The surface this nanobody covers, on a HEAT repeat domain-containing protein from Verrucomicrobiota, is a helical face with a loop alongside it, where nonpolar side chains lie among acidic ones. All structures and binding effects here are model predictions, and experiments might show something different.

Target sequence: MKMIKKMAFGLFLSWFLICTGCGGDKYPTEMTLEDAPETIAEAFKDEKNSNIKSMANRATQLLKAKNYTSAHGVLKQLMSLPDLNSDQRDLIAGGLMVVAENLQSAAEQGNAAAGQYLKMQSFGK

Starting binder sequence: QVQLVESGGGLVQPGGSLRLSCAASGFAIRDNWMTWVRQAPGKGPEWIAVIFSSGYIYRTDSTKGRFTISRDNAKNTLYLQMTSLKPEDTALYYCAKAGKGVTDLEIEYRGPGTQVTVSS

Backbone model:
Amino acid sequence: MKMIKKMAFGLFLSWFLICTGCGGDKYPTEMTLEDAPETIAEAFKDEKNSNIKSMANRATQLLKAKNYTSAHGVLKQLMSLPDLNSDQRDLIAGGLMVVAENLQSAAEQGNAAAGQYLKMQSFGK
Amino acid sequence: QVQLVESGGGLVQPGGSLRLSCAASGFAIRDNWMTWVRQAPGKGPEWIAVIFSSGYIYRTDSTKGRFTISRDNAKNTLYLQMTSLKPEDTALYYCAKAGKGVTDLEIEYRGPGTQVTVSS
């Protein structure tokens, strides 16, 4: 007589995870300057165009180094490219905004490099 | 035809809360960059917050922690939850559809706005 089946049945079912979050509501996710390098790297992890991938990697390296003037420049170049997908464009735009806010704050506090960079951004008008 | 209609403004005491709504028609807000802007008397427009197509948000430091942008894509409606309101928050608040890929968030369409007045 097989008495093992009812124990094995209970053990098999208890190990499976229930998908509780499938198609659940999306909560707003706010990009921060601290999270920007990892967020941008994730958006480009599967990018097939090597030039786009290389430019995204350069942007994340500059953000990690807190080189925000150069990071802003590379992010603007990346944004101008025609072949980005919607998520990539959104996250680069968010990155540009958090970096620009940091540069503006630094310029107000007397950072000469930030101030000079921001002047150059308005020059082409 | 694109249309944006704001509601939920009014008179509120300092420290109070309001929830602004923006009903959109003629386009899907889920596919667009949506923003809230305010304009106080005698001042230029001030961006409050942006929600991107992906659902990521950006908020300015001046309202950070007090104002929250959100959306309901099924109702095609944008929201601004405002808390801890101050007299300096008195302004016309309007929602806008911004152009994708524009570094300065050029506004393509805006609503007529809803007045928020914070006074005792």

Residues are numbered sequentially along each chain, with no antibody numbering scheme. At the start, most of the contact comes from the binder's CDR2, the second of its three complementarity-determining regions. Each mutant is made from the running best and compared with it.

The first mutation is S54T in CDR2, where Ser54 hydrogen-bonds to the target's Asp90. Introducing it leaves the predicted affinity about the same. Threonine's extra methyl group brings packing against target Asp87 and Asp90, but only the backbone hydrogen bond remains, so gain and loss may cancel. The starting design stays the running best.

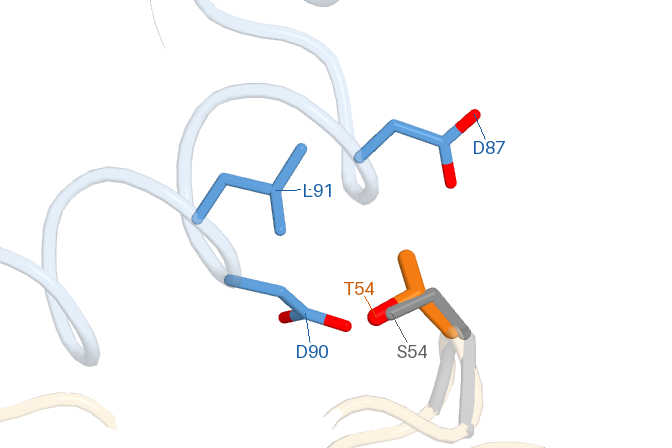
S54T near target Asp87, Asp90 and Leu91, with the old binder laid onto the new pose, the old side chain gray, the new one orange and target residues blue. Here and below, any dashes link polar atoms that lie close in one sampled model; the text goes by what most predictions agree on, which may be fewer bonds.

Next door, S53E replaces a serine that only grazes target Asp90. The mutation likely makes the nanobody a tighter binder, and it is carried forward. Glu53 gains a backbone hydrogen bond to Asp90 while also bringing a negative charge close to it. Like charges repel, so the new bond presumably outweighs that cost.

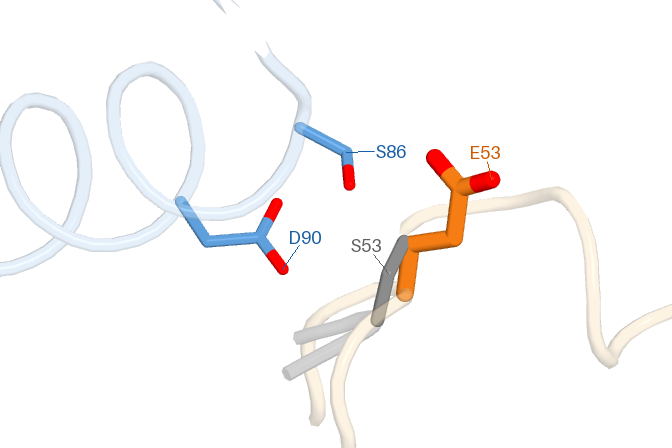
S53E beside target Ser86 and Asp90.

S54T is now made alongside Glu53, again replacing a serine hydrogen-bonded to target Asp90. In this variant, the modelled interaction is preserved at about the same strength. Thr54 keeps the hydrogen bonding and rests against target Ser86, Asp87 and Asp90, yet the added contact brings no clear benefit. Ser54 stays.

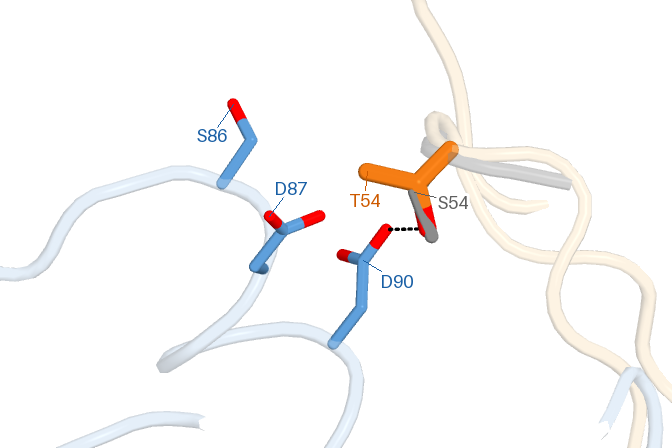
S54T with target Ser86, Asp87 and Asp90.

S54N and Y56D change that same serine together with Tyr56, a CDR2 residue lying against target Thr29 and Leu91. Should both be made, recognition of the target is predicted to deteriorate sharply. The binder can no longer be placed reliably, so its new contacts are unknown. Trading an aromatic ring for a short acid near an acidic surface is a plausible cause, although Asn54 may contribute. Neither is kept.

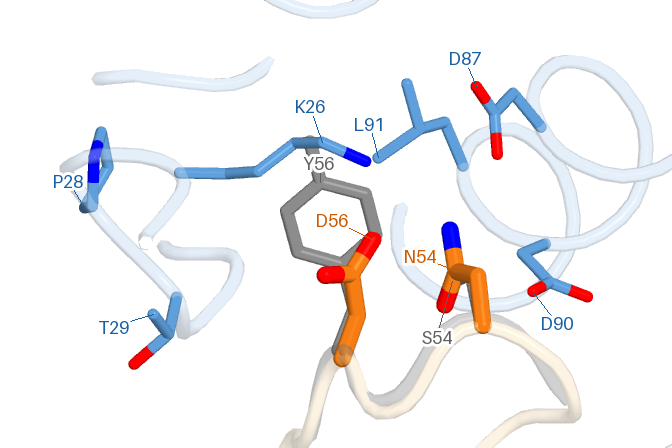
Y56D and S54N, laid onto the earlier design's pose, near target Thr29, Asp87, Asp90 and Leu91.

The next mutant combines W33D and Y58N. Trp33 in CDR1 touches target Met79, Arg89 and Ala93 and hydrogen-bonds to Asp90, while Tyr58 in CDR2 covers target Met97 and Val98 and hydrogen-bonds to Glu101. Introducing the pair greatly decreases the predicted affinity, and it is dropped. No dependable structure of the complex emerges. Each ring supplies both broad packing and a hydrogen-bond donor, a combination that small polar residues probably cannot replace.

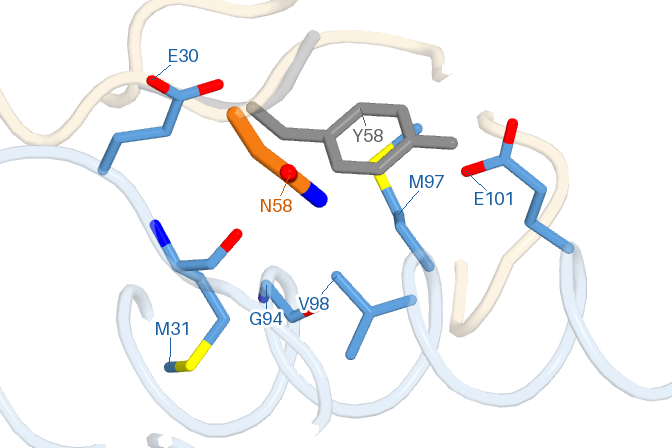
Y58N, laid onto the earlier design's pose, near target Met97, Val98 and Glu101.

F52S comes with V102E. Phe52 in CDR2 lies over target Asp90, Ala93 and Gly94, whereas Val102 in CDR3 has no steady contact. These mutations likely make a far looser binder, and both are set aside. The binding geometry is uncertain. Alanine and glycine leave room on a helix for a ring to settle, and serine may leave that space empty, but the added charge at 102 could also matter.

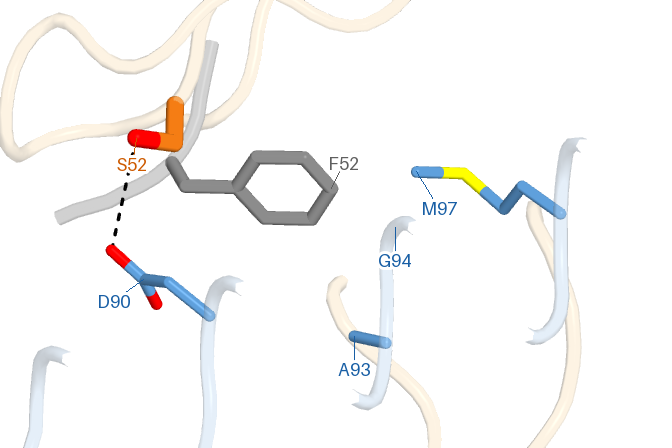
F52S with target Asp90, Ala93, Gly94 and Met97.

Y58H and R59Y alter the tyrosine on target Met97, Val98 and Glu101 and its CDR2 neighbor Arg59, which forms a salt bridge with target Glu30. In this variant, the computed interaction is weakened, so the running best stands. His58 still reaches Met97 and hydrogen-bonds to Glu101 but loses Val98, and Tyr59 merely leans on Glu30. Binder Lys64 takes up a salt bridge to Glu30, while binder Asp61 loses its backbone hydrogen bond to Glu101. The substitute bridge apparently does not cover the losses.

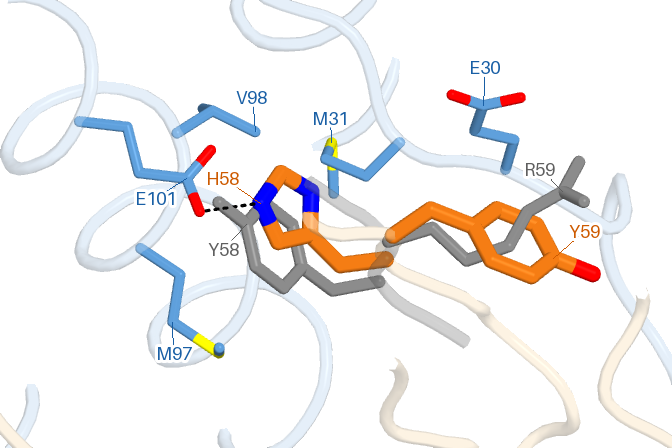
Y58H and R59Y with target Glu30, Met97, Val98 and Glu101.

F52Y adds a hydroxyl to the ring over target Asp90, Ala93 and Gly94, and T103D replaces a CDR3 threonine touching target Lys76. Should both be made, recognition is expected to continue essentially unaltered. Tyr52 keeps the ring's contacts and Asp103 forms a salt bridge with Lys76, while binder Val50 slips off target Met97. Position 52 seems to accept either ring, but neither mutation is carried forward.

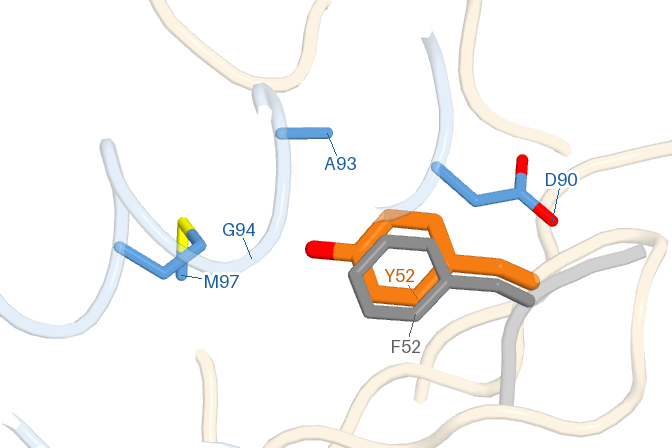
F52Y over target Asp90, Ala93, Gly94 and Met97.

Y56F and I57L sit where CDR2 meets the target's loop. Tyr56 touches target Thr29 and Leu91, and Ile57 touches target Glu30 and pairs its backbone with that of Thr29. Introducing them increases the predicted affinity, and this mutant becomes the running best. Phe56 contacts the loop from Pro28 through Met31 as well as Leu91, and Leu57 extends the backbone pairing to Met31. A closer fit to the loop is the likely reason, though the credit cannot be divided.

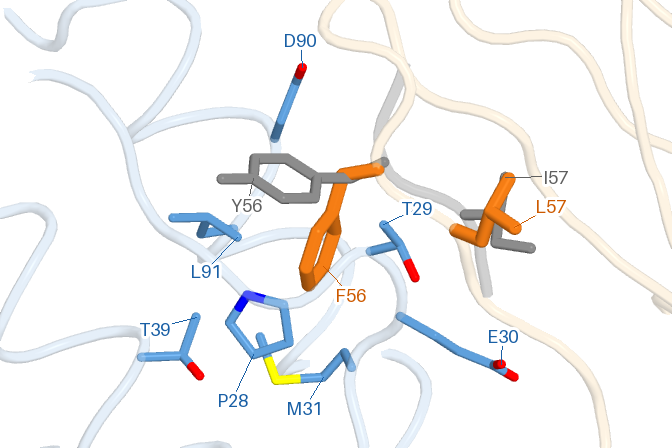
Y56F and I57L with target Pro28, Thr29, Glu30, Met31 and Leu91.

Y58M changes only the tyrosine that covers target Met97 and Val98 and hydrogen-bonds to Glu101. It likely makes a looser binder than the running best, so Tyr58 stays. Met58 holds on to Val98 and finds target Met31 and Gly94, but gives up Met97 and Glu101, and binder Leu57 loses its backbone bond to Met31. Hydrophobic bulk alone appears to be a poor substitute for a ring with a polar tip.

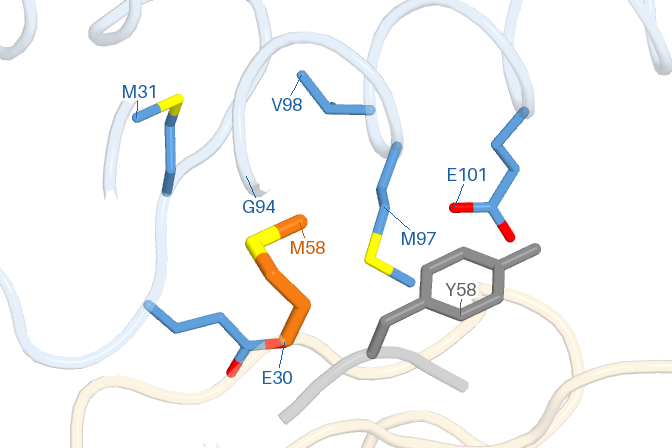
Y58M among target Met31, Gly94, Met97, Val98 and Glu101.

L57I restores isoleucine where leucine touches target Glu30 and pairs with the backbone of Thr29 and Met31. In this variant, the predicted interaction is roughly preserved. Ile57 loses the Met31 bond but keeps the one to Thr29 and nestles against Thr29 and Glu30. Leu57 is retained, although the near tie suggests that Phe56 supplies most of the gain from Y56F and I57L.

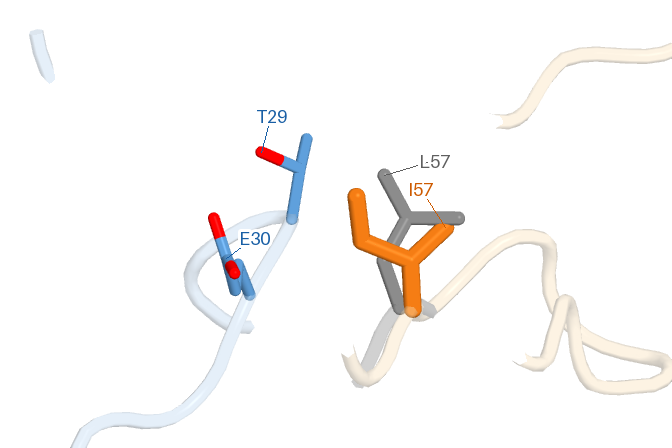
L57I beside target Thr29 and Glu30.

S54T returns, this time with V102S. Ser54 hydrogen-bonds to target Asp90, and Val102 now brushes target Met79. Should both be made, recognition is predicted to improve greatly, which makes this the new running best. Thr54 keeps the hydrogen bonding and fits against target Ser86, Asp87 and Asp90, while binder Glu53 gains a hydrogen bond to Ser86 and a salt bridge to target Arg89. Ser102 still only brushes Met79, so its contacts explain little. Because S54T alone makes little difference in earlier backgrounds and V102S is untested alone, the gain may depend on the combination.

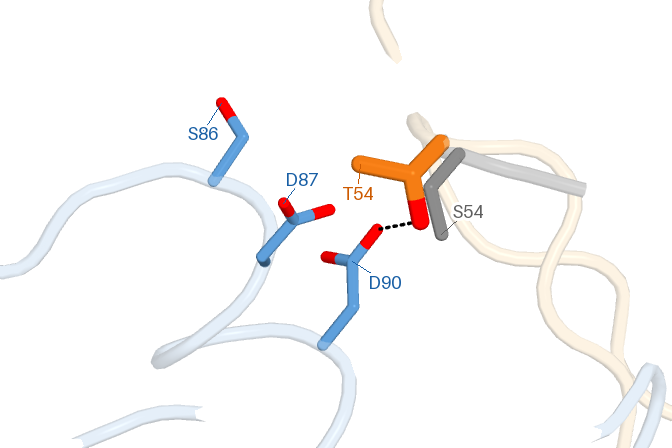
S54T against target Ser86, Asp87 and Asp90.

L57T replaces a leucine that now rests on target Thr29 and pairs with its backbone. Introducing it greatly decreases the computed affinity, and Leu57 stays. Thr57 makes only glancing contact with the loop, and the backbone bond is gone. Isoleucine is also branched at the beta carbon and is tolerated, so threonine's smaller size and polarity are the more likely problem. Even a backbone hydrogen bond can depend on the side chain next to it.

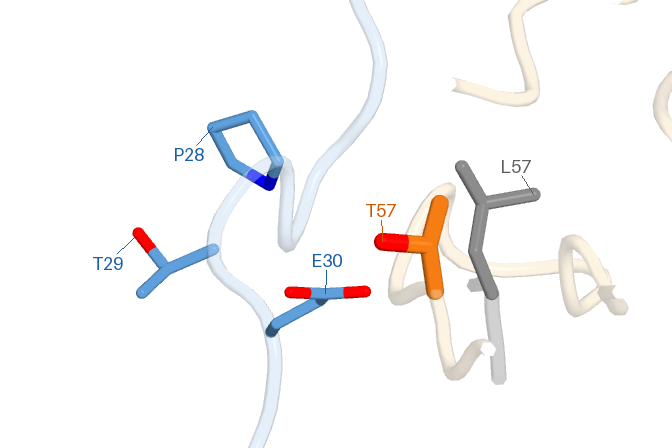
L57T near target Pro28, Thr29 and Glu30.

W33Q is paired with F56H. At this point Trp33 touches target Arg89 and Ala93 and hydrogen-bonds to Asp90, and Phe56 spans target Thr29, Glu30, Met31 and Leu91. The pair likely makes a much looser binder and is not kept. Gln33 does no more than skim target Met97. His56 keeps Leu91 but shifts to target Tyr27 and a hydrogen bond with Asp87, while binder Glu53 loses its bonds to Ser86 and Asp90. Reduced nonpolar packing at either position could be responsible.

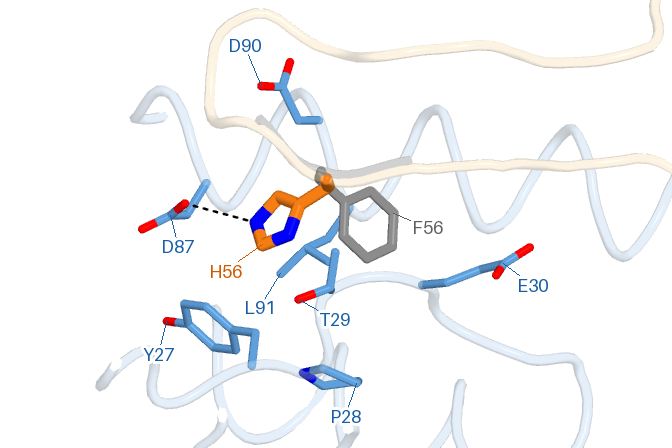
F56H with target Tyr27, Thr29, Glu30, Asp87 and Leu91.

V50Y and G101S enlarge Val50 in CDR2, which scarcely reaches target Met97, and Gly101 in CDR3, which grazes target Met79 and Arg89. In this variant, the modelled interaction is weakened, and the running best is unchanged. Tyr50 does press against Met97, and Ser101 remains marginal, but Glu53 loses its salt bridge to Arg89 and Leu57 its packing on target Thr29. The added bulk may nudge the binder away from more useful contacts.

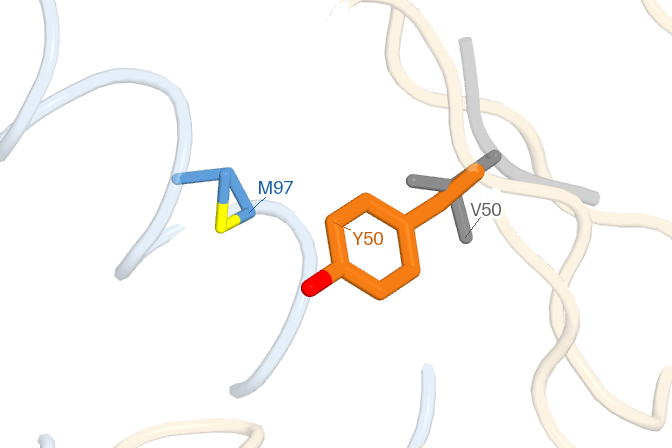
V50Y beside target Met97.

E53D and D104E change side-chain length while keeping charge. Glu53 bonds with target Ser86, Arg89 and Asp90, and Asp104 in CDR3 forms a salt bridge with target Lys125. Should both be made, recognition is expected to deteriorate, so neither is adopted. Asp53 keeps the Arg89 bridge and stays near the like charge of Asp90, but loses the hydrogen bonds, and Glu104 loses the Lys125 bridge. Reach seems to matter as well as charge, at one or both positions.

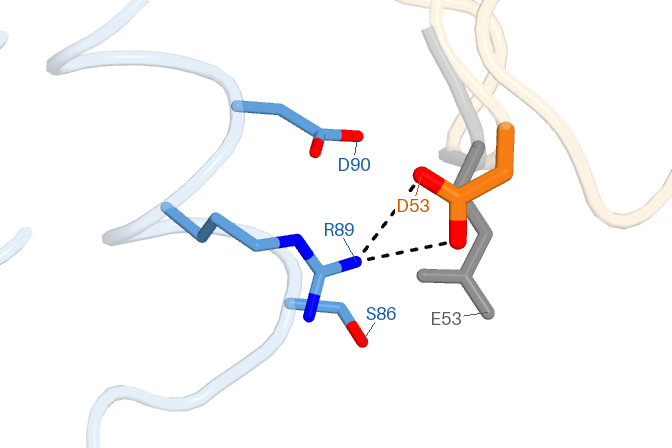
E53D with target Ser86, Arg89 and Asp90.

The best design overall carries S53E, S54T, Y56F, I57L and V102S. It is predicted to bind far better than the start, and its interface is modelled with confidence.

Final binder sequence: QVQLVESGGGLVQPGGSLRLSCAASGFAIRDNWMTWVRQAPGKGPEWIAVIFETGFLYRTDSTKGRFTISRDNAKNTLYLQMTSLKPEDTALYYCAKAGKGSTDLEIEYRGPGTQVTVSS

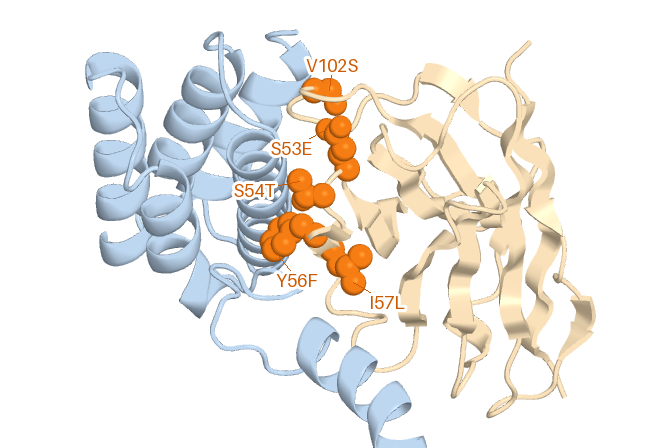
The whole final complex, with the target pale blue, the binder pale orange and the side chains that differ from the start shown as orange spheres.

Against this target, the predictions favor an interface centered on CDR2 and built on aromatic rings. Binder Trp33 and a phenylalanine or tyrosine at 52 cover the target helix around Asp90 and Ala93. Phe56 spans the target's loop and Leu91, and Tyr58 covers target Met97 and Val98 while hydrogen-bonding to Glu101. Position 57 does best with leucine or isoleucine, which preserve backbone pairing with target Thr29.

Around this core, the predictions favor polar side chains of suitable reach: Glu53 toward target Ser86 and Arg89, Thr54 on target Asp90 (with Ser102 present in CDR3), Arg59 toward target Glu30, and Asp104 toward target Lys125. They disfavor threonine at 57 and methionine at 58. On the less direct evidence of paired mutations, they also argue against replacing the rings with smaller polar residues, adding bulk at 50 and 101, and changing the lengths of the acids at 53 and 104.